Student: A phenylalanine in a loop stands out at this site, with a lysine from a neighbouring helix close by. The protein is a glycosyl transferase family 2 member from Bacillales, perhaps a single domain of it.
Target sequence: MKKIFCVGMLKNEADIIESYIRYHLNIFDGMVLLDNGSTDRSLDIIYQLQAEGLPVYLKHDVSLEYIQGDKTTDLIRDTFDQFGPDFIFPLDVDEFLMAPNFSGNPRKLVNNLSANKVYYIEREYTYFPINLNENELFIPKRLTFASPIKDYWPKVIVSKKIMDTYSPSISGGNHDLLFDKKNIQTLKLQTLKLRHFPYRSIEQLKSKITVGWINTLASYNYSEGFNYHWHTLFDELKENNFDLNVEAISDHQERHVPMNVSFCRSLDLKYTTDHEVNAIVNLLNYCESLADNYRQLDKQRREGS
The binder is a 79-residue miniprotein.
Starting binder sequence: MIIIKRTIDGEEYIASFPPNENVDRIISIMREMLELLLDEGEKVSEEFFDRLRAAVEEYQDAGGGEDIVLVYNINKFLL

The predicted pose of the binder on its target:
Amino acid sequence: MKKIFCVGMLKNEADIIESYIRYHLNIFDGMVLLDNGSTDRSLDIIYQLQAEGLPVYLKHDVSLEYIQGDKTTDLIRDTFDQFGPDFIFPLDVDEFLMAPNFSGNPRKLVNNLSANKVYYIEREYTYFPINLNENELFIPKRLTFASPIKDYWPKVIVSKKIMDTYSPSISGGNHDLLFDKKNIQTLKLQTLKLRHFPYRSIEQLKSKITVGWINTLASYNYSEGFNYHWHTLFDELKENNFDLNVEAISDHQERHVPMNVSFCRSLDLKYTTDHEVNAIVNLLNYCESLADNYRQLDKQRREGS
Amino acid sequence: MIIIKRTIDGEEYIASFPPNENVDRIISIMREMLELLLDEGEKVSEEFFDRLRAAVEEYQDAGGGEDIVLVYNINKFLL
């Protein structure tokens, strides 16, 4: 039996984090999460899940100085060192692993992956907050309308054997392992896919646009044109009295594509509410965090002089 | 819907596809799925895939319509 872990980074994901953890613990043996400065109920929810004895482990990093790839590489290496899994799946908190053509638990497919290969998993559908199942809090049951992904970016699976042999780093967005693959078979899996839930409610979308764009501007490696889509949506919010219509993000190709979760146990959410996201409060909290970071840097400069 | 039923190690699994799914894609996905579900070193003969292709093509050529269930004993096709 293989030992298989998931790793992920999070910041202000209180509306989805319980869904993500409870669902994936039906597949993975453990999950290691890096908090990048959450100010909402994300951490409180994770602490409550830990208090249930669930194998979810939390690390903290509020630095604005590191790029996502560097933080994820360290997280993966630390997870291999601490827990010794055979494989690590680096999954974003809004990505749900599933087997669209198989009725059983995806774990049965994952158990037989070769440690000698590099595997990739494609995103298949992007879900939108339209025609919601309003009484459902579990995100894959709440959002069932999706479009096929237009921009194709696979996610990489990391074996312990590849990590030990080549010491690769992971690219930003978890798309590749960076090393010479001359003697390594690579395979894009067809039986496993990611369902993607980046747009979950109007409030969550407003929060993502505002905090996401300001965080982009605060990055030390920012360059003109970086995250241009977020900049455009940010300007629309500013021009339209902080109002946003879901039609602004819809590609009008959405169709009913419910995720099959029949293999799962224990999907009843206990700690998530239907009002986890307040976009203005999230933005204010983020601005306070930036002000605190500025004060600490300013203090260091004055003391180091 | 195209439903393929089989047993592996006493467990029954069901693979399913939309009725208009590309047959080459059905075969490719089934190859990967069986490779991952079967024990190390076990391989399914091409006869299974030939029969599956023929059954799916016959169903689709007839216009599809209602769901089809194809039942195979995979153990009869192991090399």
What holds the two together at the outset?

Tutor: The phenylalanine is the target's Phe102, and the lysine is its Lys108. The binder meets them with its second strand and first helix. Its Tyr13 lies against Phe102, its Glu11 forms a salt bridge with Lys108, and its Leu36 and Leu37 cover the target's Leu109. Farther along the helix, the binder's Glu32 reaches the target's Leu189, Gln190 and Thr191. All the structures here are modelled, and every change in binding is a prediction, not a measurement. Whether any of these designs really binds is unknown.

Student: If Glu11Asp/Tyr13Leu/Leu36Ile went into the binder, would the complex be more or less stable?

Tutor: Far less stable, by prediction, so the parent stays as it is. In the parent, Glu11 pairs with the target's Lys108, Tyr13 covers Phe102, and Leu36 rests on Leu109 and Asn112. The mutant gives no binding pose that can be trusted, so its new contacts can't be read. Leu13 has no aromatic ring to set against Phe102, which may be part of the harm, but three mutations came together and none can be singled out.

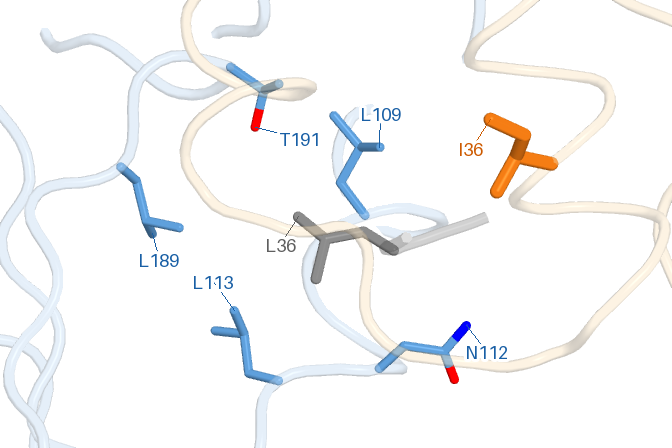
Leu36Ile in close-up, with the old side chain gray, the new one orange and the target's residues, including Leu109 and Asn112, blue; the mutant is laid onto the earlier design's pose. In every panel, a dashed line is a polar contact in that particular model; the discussion ignores those that don't recur across predictions.

Student: Is Ser16Thr/Asn20Asp a gain-of-affinity substitution?

Tutor: Yes, affinity is predicted to improve, and both mutations are carried into a new parent. Residue 16, on the second strand, bonds backbone to backbone with the target's Asn101, and threonine keeps those bonds. Residue 20 sits in a loop and has no steady contact before or after. What does change is that the binder's Arg25 no longer sits near the target's Lys193. Losing that repulsion between like charges may help, though the contacts don't settle which mutation matters.

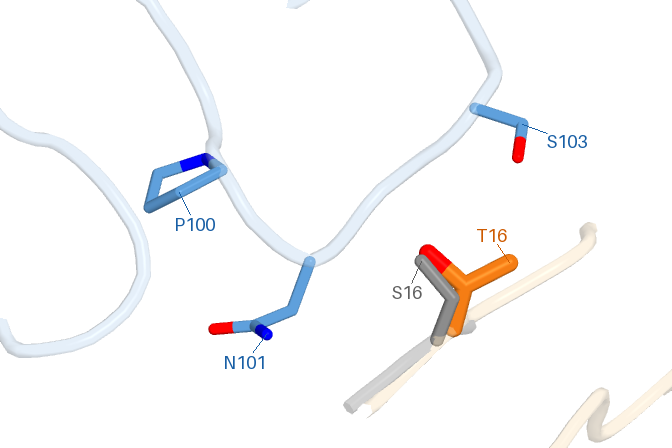
Ser16Thr in close-up, beside the target's Pro100, Asn101 and Ser103.

Student: Does the Glu32Lys/Leu36Glu/Leu38Phe mutant lose or gain affinity relative to the parent?

Tutor: It loses a great deal, by prediction, and the parent stands. There, Glu32 hydrogen-bonds to the target's Gln190 and Thr191, Leu36 rests on Leu109, and the backbones of residues 36 and 38 both bond to Asn112. The mutant again settles into no reliable pose. A charged Glu36 is a poor match for greasy Leu109, which probably hurts, but the other two mutations may be as much to blame.

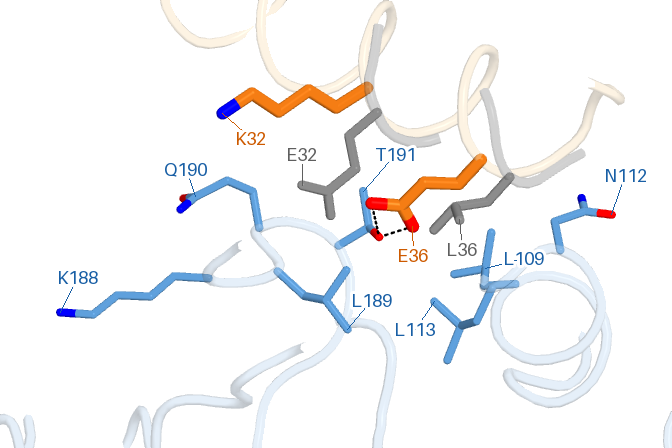
Leu36Glu and Glu32Lys in close-up, near the target's Leu109, Asn112, Gln190 and Thr191.

Student: Does binding survive Tyr13His/Asp39Ser intact?

Tutor: No, it is predicted to weaken, so neither mutation is kept. Tyr13 lies against the target's Phe102, whereas His13 only grazes Phe102 and Lys108. Asp39, in the loop after the helix, has a marginal contact with the target's Asn112, and Ser39 loses it. Histidine's smaller, more polar ring probably covers Phe102 less well, though the change at 39 isn't ruled out.

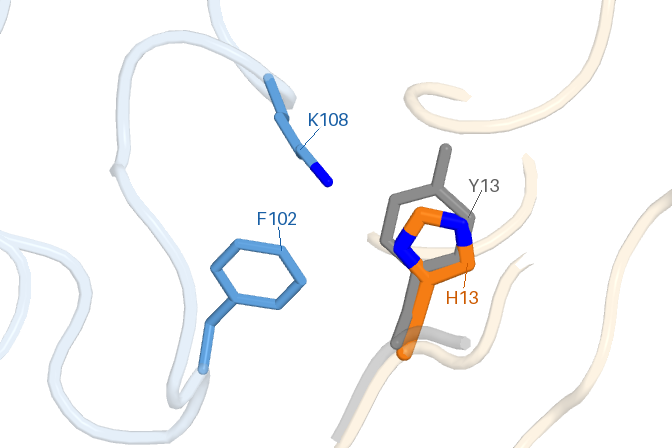
Tyr13His in close-up, facing the target's Phe102 and Lys108.

Student: Would Glu11Ala/Glu32Phe make the complex more or less stable?

Tutor: Far less stable, according to the prediction, and the parent is unchanged. Ala11 has no steady contact, so the salt bridge to the target's Lys108 is gone. Phe32 still lies against Gln190 but gives up Leu189, Thr191 and all of Glu32's hydrogen bonds. The likely reason is that neither new side chain can replace the charge and polarity it removes. How the damage divides between the two is unclear.

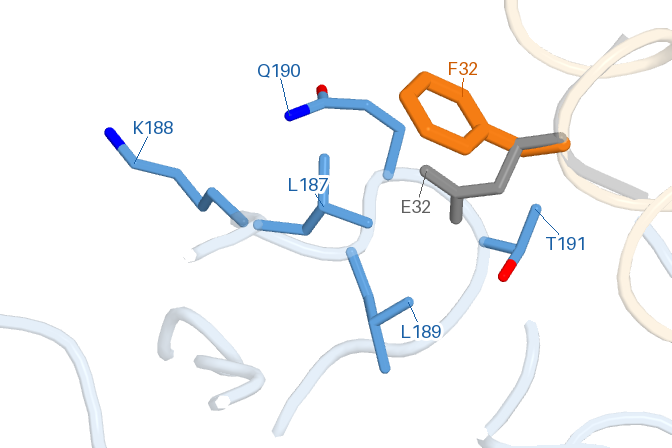
Glu32Phe in close-up, among the target's Leu189, Gln190 and Thr191.

Student: Is Arg51Glu/Asn75Asp a gain-of-affinity substitution?

Tutor: No, predicted affinity is about the same, and the parent carries on without them. Arg51 is on the second helix and Asn75 in a loop, and neither has a steady contact with the target before or after. Even reversing the charge at 51 makes little difference, presumably because the target is too far away to feel it much.

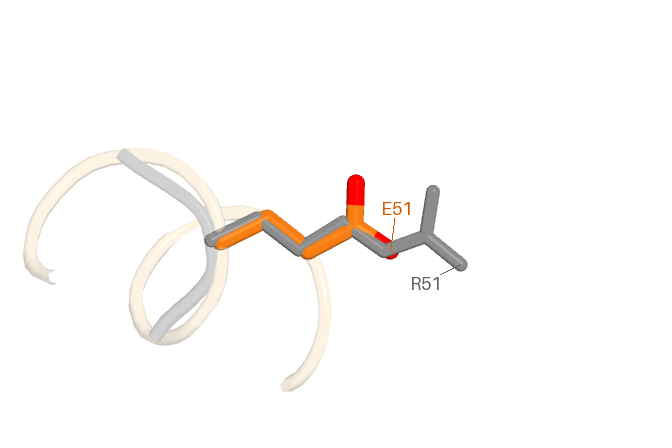
Arg51Glu in close-up, with no target residue near enough to be drawn.

Student: Relative to the parent, does the Thr16Ile/Ser28Asn/Lys43Glu mutant gain or lose affinity?

Tutor: It loses heavily in the prediction, so Thr16 stays. Ile16 merely grazes the target's Asn101, without the parent's backbone bonds, and Asn28 loses Ser28's hydrogen bond to Gln190. Residue 43 touches nothing in either version. The whole pose shifts as well: the binder's Met33 leaves Thr191, and the backbone of its Leu38 lets go of Asn112. Isoleucine is bulkier than threonine and has no polar group, so it may sit badly beside Asn101, but no single mutation is shown to cause the shift.

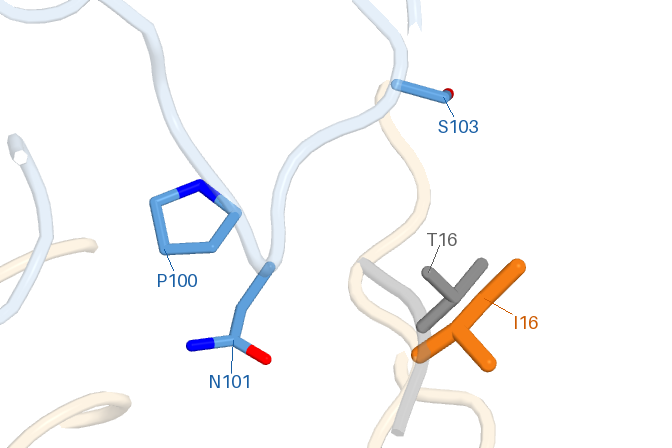
Thr16Ile in close-up, beside the target's Pro100, Asn101 and Ser103.

Student: Does binding survive Arg6Val/Glu42Val/Arg51Glu intact?

Tutor: Yes, and it is predicted to improve, so all three join Thr16 and Asp20 in a new parent. The contacts don't say why. Arg6, on the first strand, only grazed the target's Phe102, and Val6 has no steady contact. Residues 42 and 51 touch nothing, and the binder's Met33 even loses its hold on Asn101. Since Arg51Glu was also part of a mutant that changed little, the gain may come from the two valines, but that is only an inference.

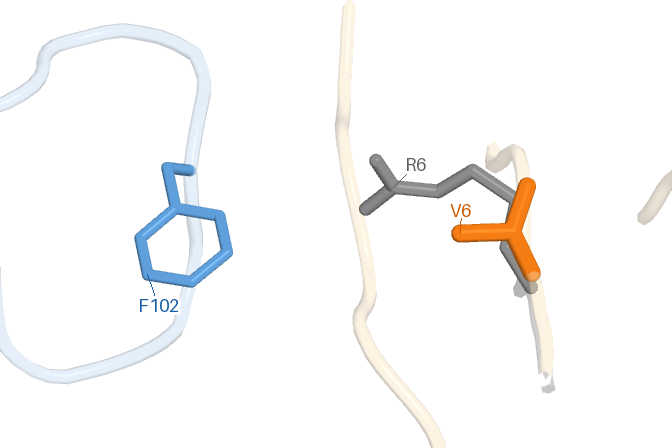
Arg6Val in close-up, near the target's Phe102.

Student: With Ile14Thr/Asp39Pro in the binder, is the complex more or less stable?

Tutor: About equally stable, by prediction, and the parent is kept. Thr14 holds on to everything Ile14 had: the backbone hydrogen bonds with the target's Ser103 and the packing against it. Pro39 grazes Asn112 just as Asp39 did, while the binder's Glu40 gains a contact with Ser114. Position 14 seems to work mainly through its backbone, which would explain why a smaller, more polar side chain is tolerated.

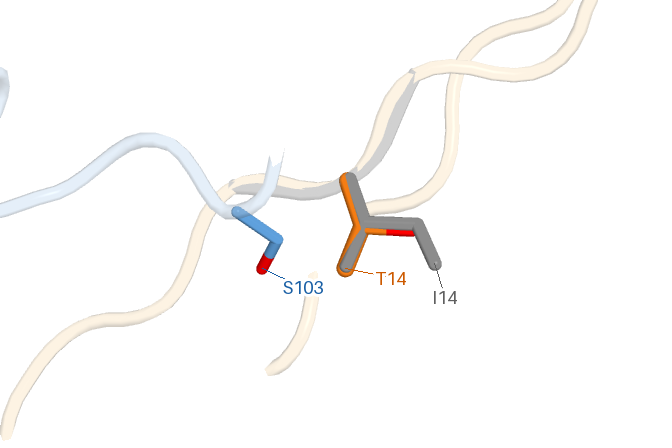
Ile14Thr in close-up, beside the target's Ser103.

Student: Is Met1Gly/Ala54Asp/Ile68Val a gain-of-affinity substitution?

Tutor: No, affinity is predicted to stay about where it was, and the parent doesn't change. Met1 is at the chain's start, Ala54 on the second helix and Ile68 on the third strand. None has a steady contact with the target, and neither do their replacements. With the interface left alone, a small effect is no surprise.

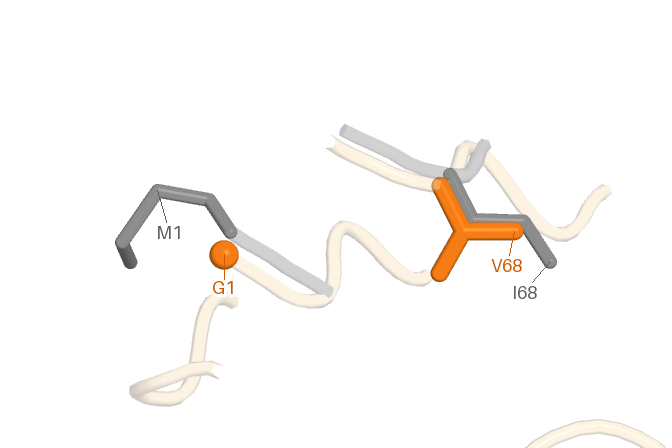
Met1Gly and Ile68Val in close-up, with no target residue near enough to be drawn.

Student: Does Leu36Tyr/Leu38Asn lose or gain affinity relative to the parent?

Tutor: It loses affinity, by prediction, and both leucines stay. Yet Tyr36 touches more of the target than Leu36 did, adding Asn112, Leu113 and Leu189 to Leu109. The backbone bonds from 36 and 38 to Asn112 survive too. The one recorded loss is the binder's Ile14 coming away from Ser103. That hardly explains the result; perhaps the bulkier tyrosine fits only at some cost. More contact is not always better binding.

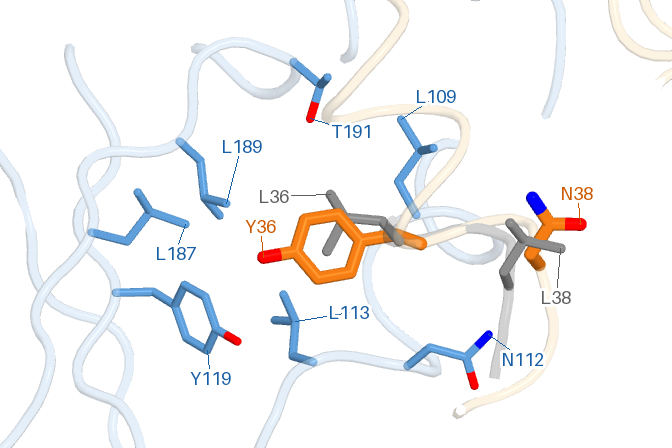
Leu36Tyr and Leu38Asn in close-up, near the target's Leu109, Asn112, Leu113 and Leu189.

Student: Does binding survive Pro18Asp/Ser28Asn/Glu66Lys intact?

Tutor: Yes, intact: predicted binding is about the same, and the parent stays. Asn28 gives up the hydrogen bond that Ser28 makes to the target's Gln190. Elsewhere, the binder's Arg25 gains a hydrogen bond to Asn101, and its Ile29 comes to rest on Thr191. Those gains may offset the loss. Positions 18 and 66 lie in loops without steady contacts. Ser28's bond therefore looks helpful at most, not essential.

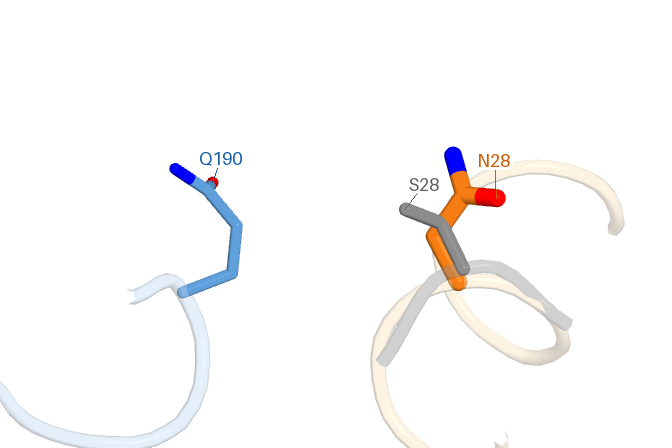
Ser28Asn in close-up, facing the target's Gln190.

Student: Would the complex be more or less stable with Glu11Gln/Glu32Phe/Glu40Lys?

Tutor: Far less stable, the prediction says, so the parent holds. Gln11 is close to glutamate in size but uncharged, and the salt bridge to the target's Lys108 disappears. Phe32 again keeps only Gln190, without the hydrogen bonds. Lys40 loses a marginal contact with Ser114. Losing the negative charge at 11 is a plausible part of the harm, as it was with Ala11, but Phe32 was present both times.

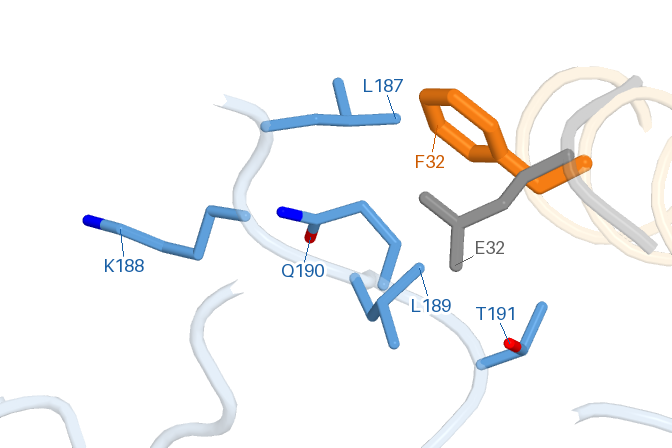
Glu32Phe in close-up, among the target's Leu189, Gln190 and Thr191, in the mutant that also carries Glu11Gln and Glu40Lys.

Student: Is Glu32Asp/Leu38Asn a gain-of-affinity substitution?

Tutor: No, it is predicted to reduce affinity, and Glu32 remains. Asp32 still bonds to the backbone of the target's Gln190 and touches Gln190 and Thr191, but it loses Leu189 and the hydrogen bonds to Thr191. Aspartate has the same charge on a shorter chain, so reach is the likely problem. Asn38 keeps its backbone bond to Asn112. Other contacts slip as well: Ile14 with Ser103, Ser28 with Gln190, and Leu37 with Lys108. The blame can't be fixed on 32 alone.

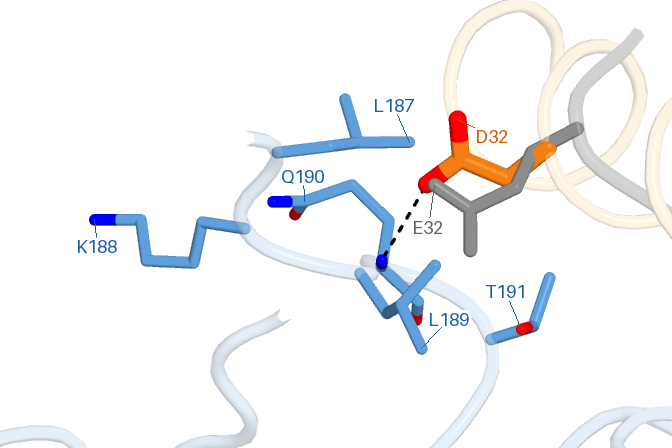
Glu32Asp in close-up, among the target's Leu189, Gln190 and Thr191.

Student: Does the Tyr13Phe/Glu32Lys/Glu40Leu mutant gain or lose affinity relative to the parent?

Tutor: It loses a great deal, by prediction, and nothing is carried forward. No dependable pose emerges, so only the parent's contacts can be described: Tyr13 on the target's Phe102 and Lys108, Glu32 bonded to Gln190 and Thr191, and Glu40 just grazing Ser114. Phe13 keeps the ring and drops only a hydroxyl, whereas Lys32 reverses a charge. Lys32 is therefore the likelier culprit, though this mutant doesn't isolate it.

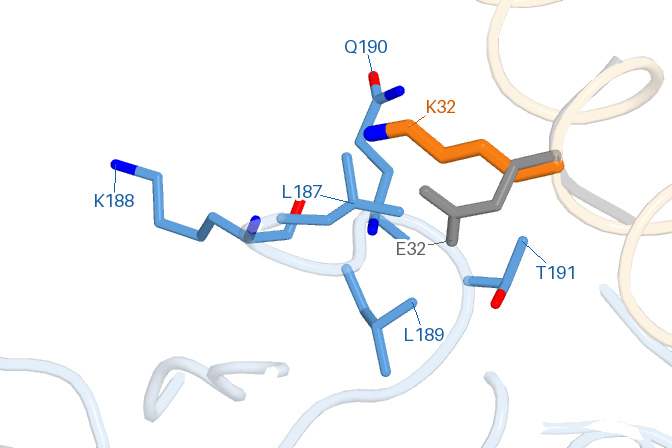
Glu32Lys in close-up, laid onto the earlier design's pose, near the target's Leu189, Gln190 and Thr191.

Student: Does binding survive Glu32Ala/Leu38Ile intact?

Tutor: No, it is predicted to weaken severely, and the parent stands. Ala32 just grazes the target's Gln190 and Thr191 and makes none of Glu32's hydrogen bonds; its side chain is too short and has no polar group. Ile38 keeps the backbone bond to Asn112. Leu36 picks up Thr191, but Ile14 loses a backbone bond to Ser103. The loss at 32 is the most obvious change, though Ile38 came with it.

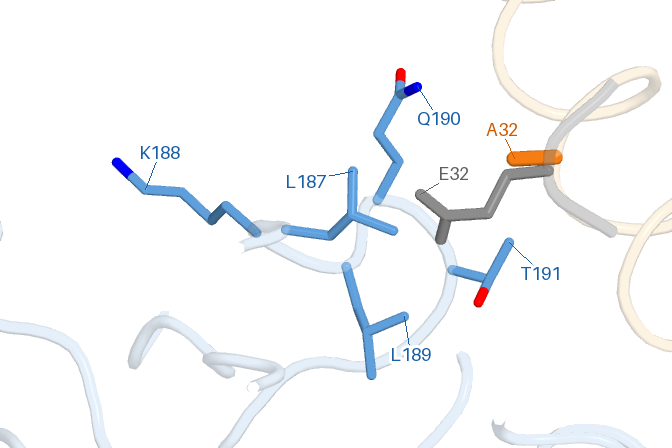
Glu32Ala in close-up, among the target's Leu189, Gln190 and Thr191.

Student: Which design is the overall best, then?

Tutor: The current parent, which carries Arg6Val, Ser16Thr, Asn20Asp, Glu42Val and Arg51Glu. It is predicted to bind far better than the starting design, and its modelled interface is a confident one.
Final binder sequence: MIIIKVTIDGEEYIATFPPDENVDRIISIMREMLELLLDEGVKVSEEFFDELRAAVEEYQDAGGGEDIVLVYNINKFLL

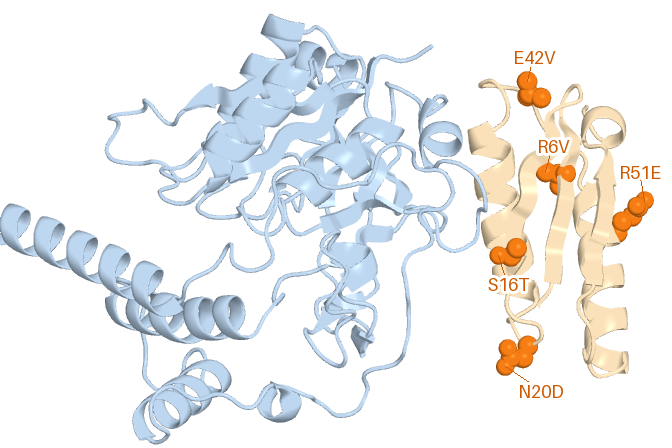
The whole final complex, with the target pale blue, the binder pale orange and the side chains that differ from the start shown as orange spheres.

Student: What does this target want from a binder?

Tutor: The predictions favor a glutamate at 32, long enough and polar enough to bond with the target's Gln190 and Thr191. Lysine, phenylalanine, aspartate and alanine there all came in weaker mutants, with aspartate's the least damaging. They also favor a glutamate at 11 to pair with Lys108, and a tyrosine at 13 against Phe102. At 36, leucine suits Leu109; avoid a charge there, and don't expect a larger side chain to help. These positions were always changed alongside others, so each preference is likely, not proven.

The strand also needs its backbone bonds. Position 16 does well with serine or threonine beside Asn101, while isoleucine is a risk. Position 14 accepts isoleucine or threonine beside Ser103. At 38, the backbone bond to Asn112 outlasts several side chains, but no replacement for leucine came in a mutant that held its affinity. Phe17, Ile29, Met33 and Leu37 add greasy contacts that were never tested. Away from the interface there is more freedom, and changes there can still help for reasons the contacts don't show.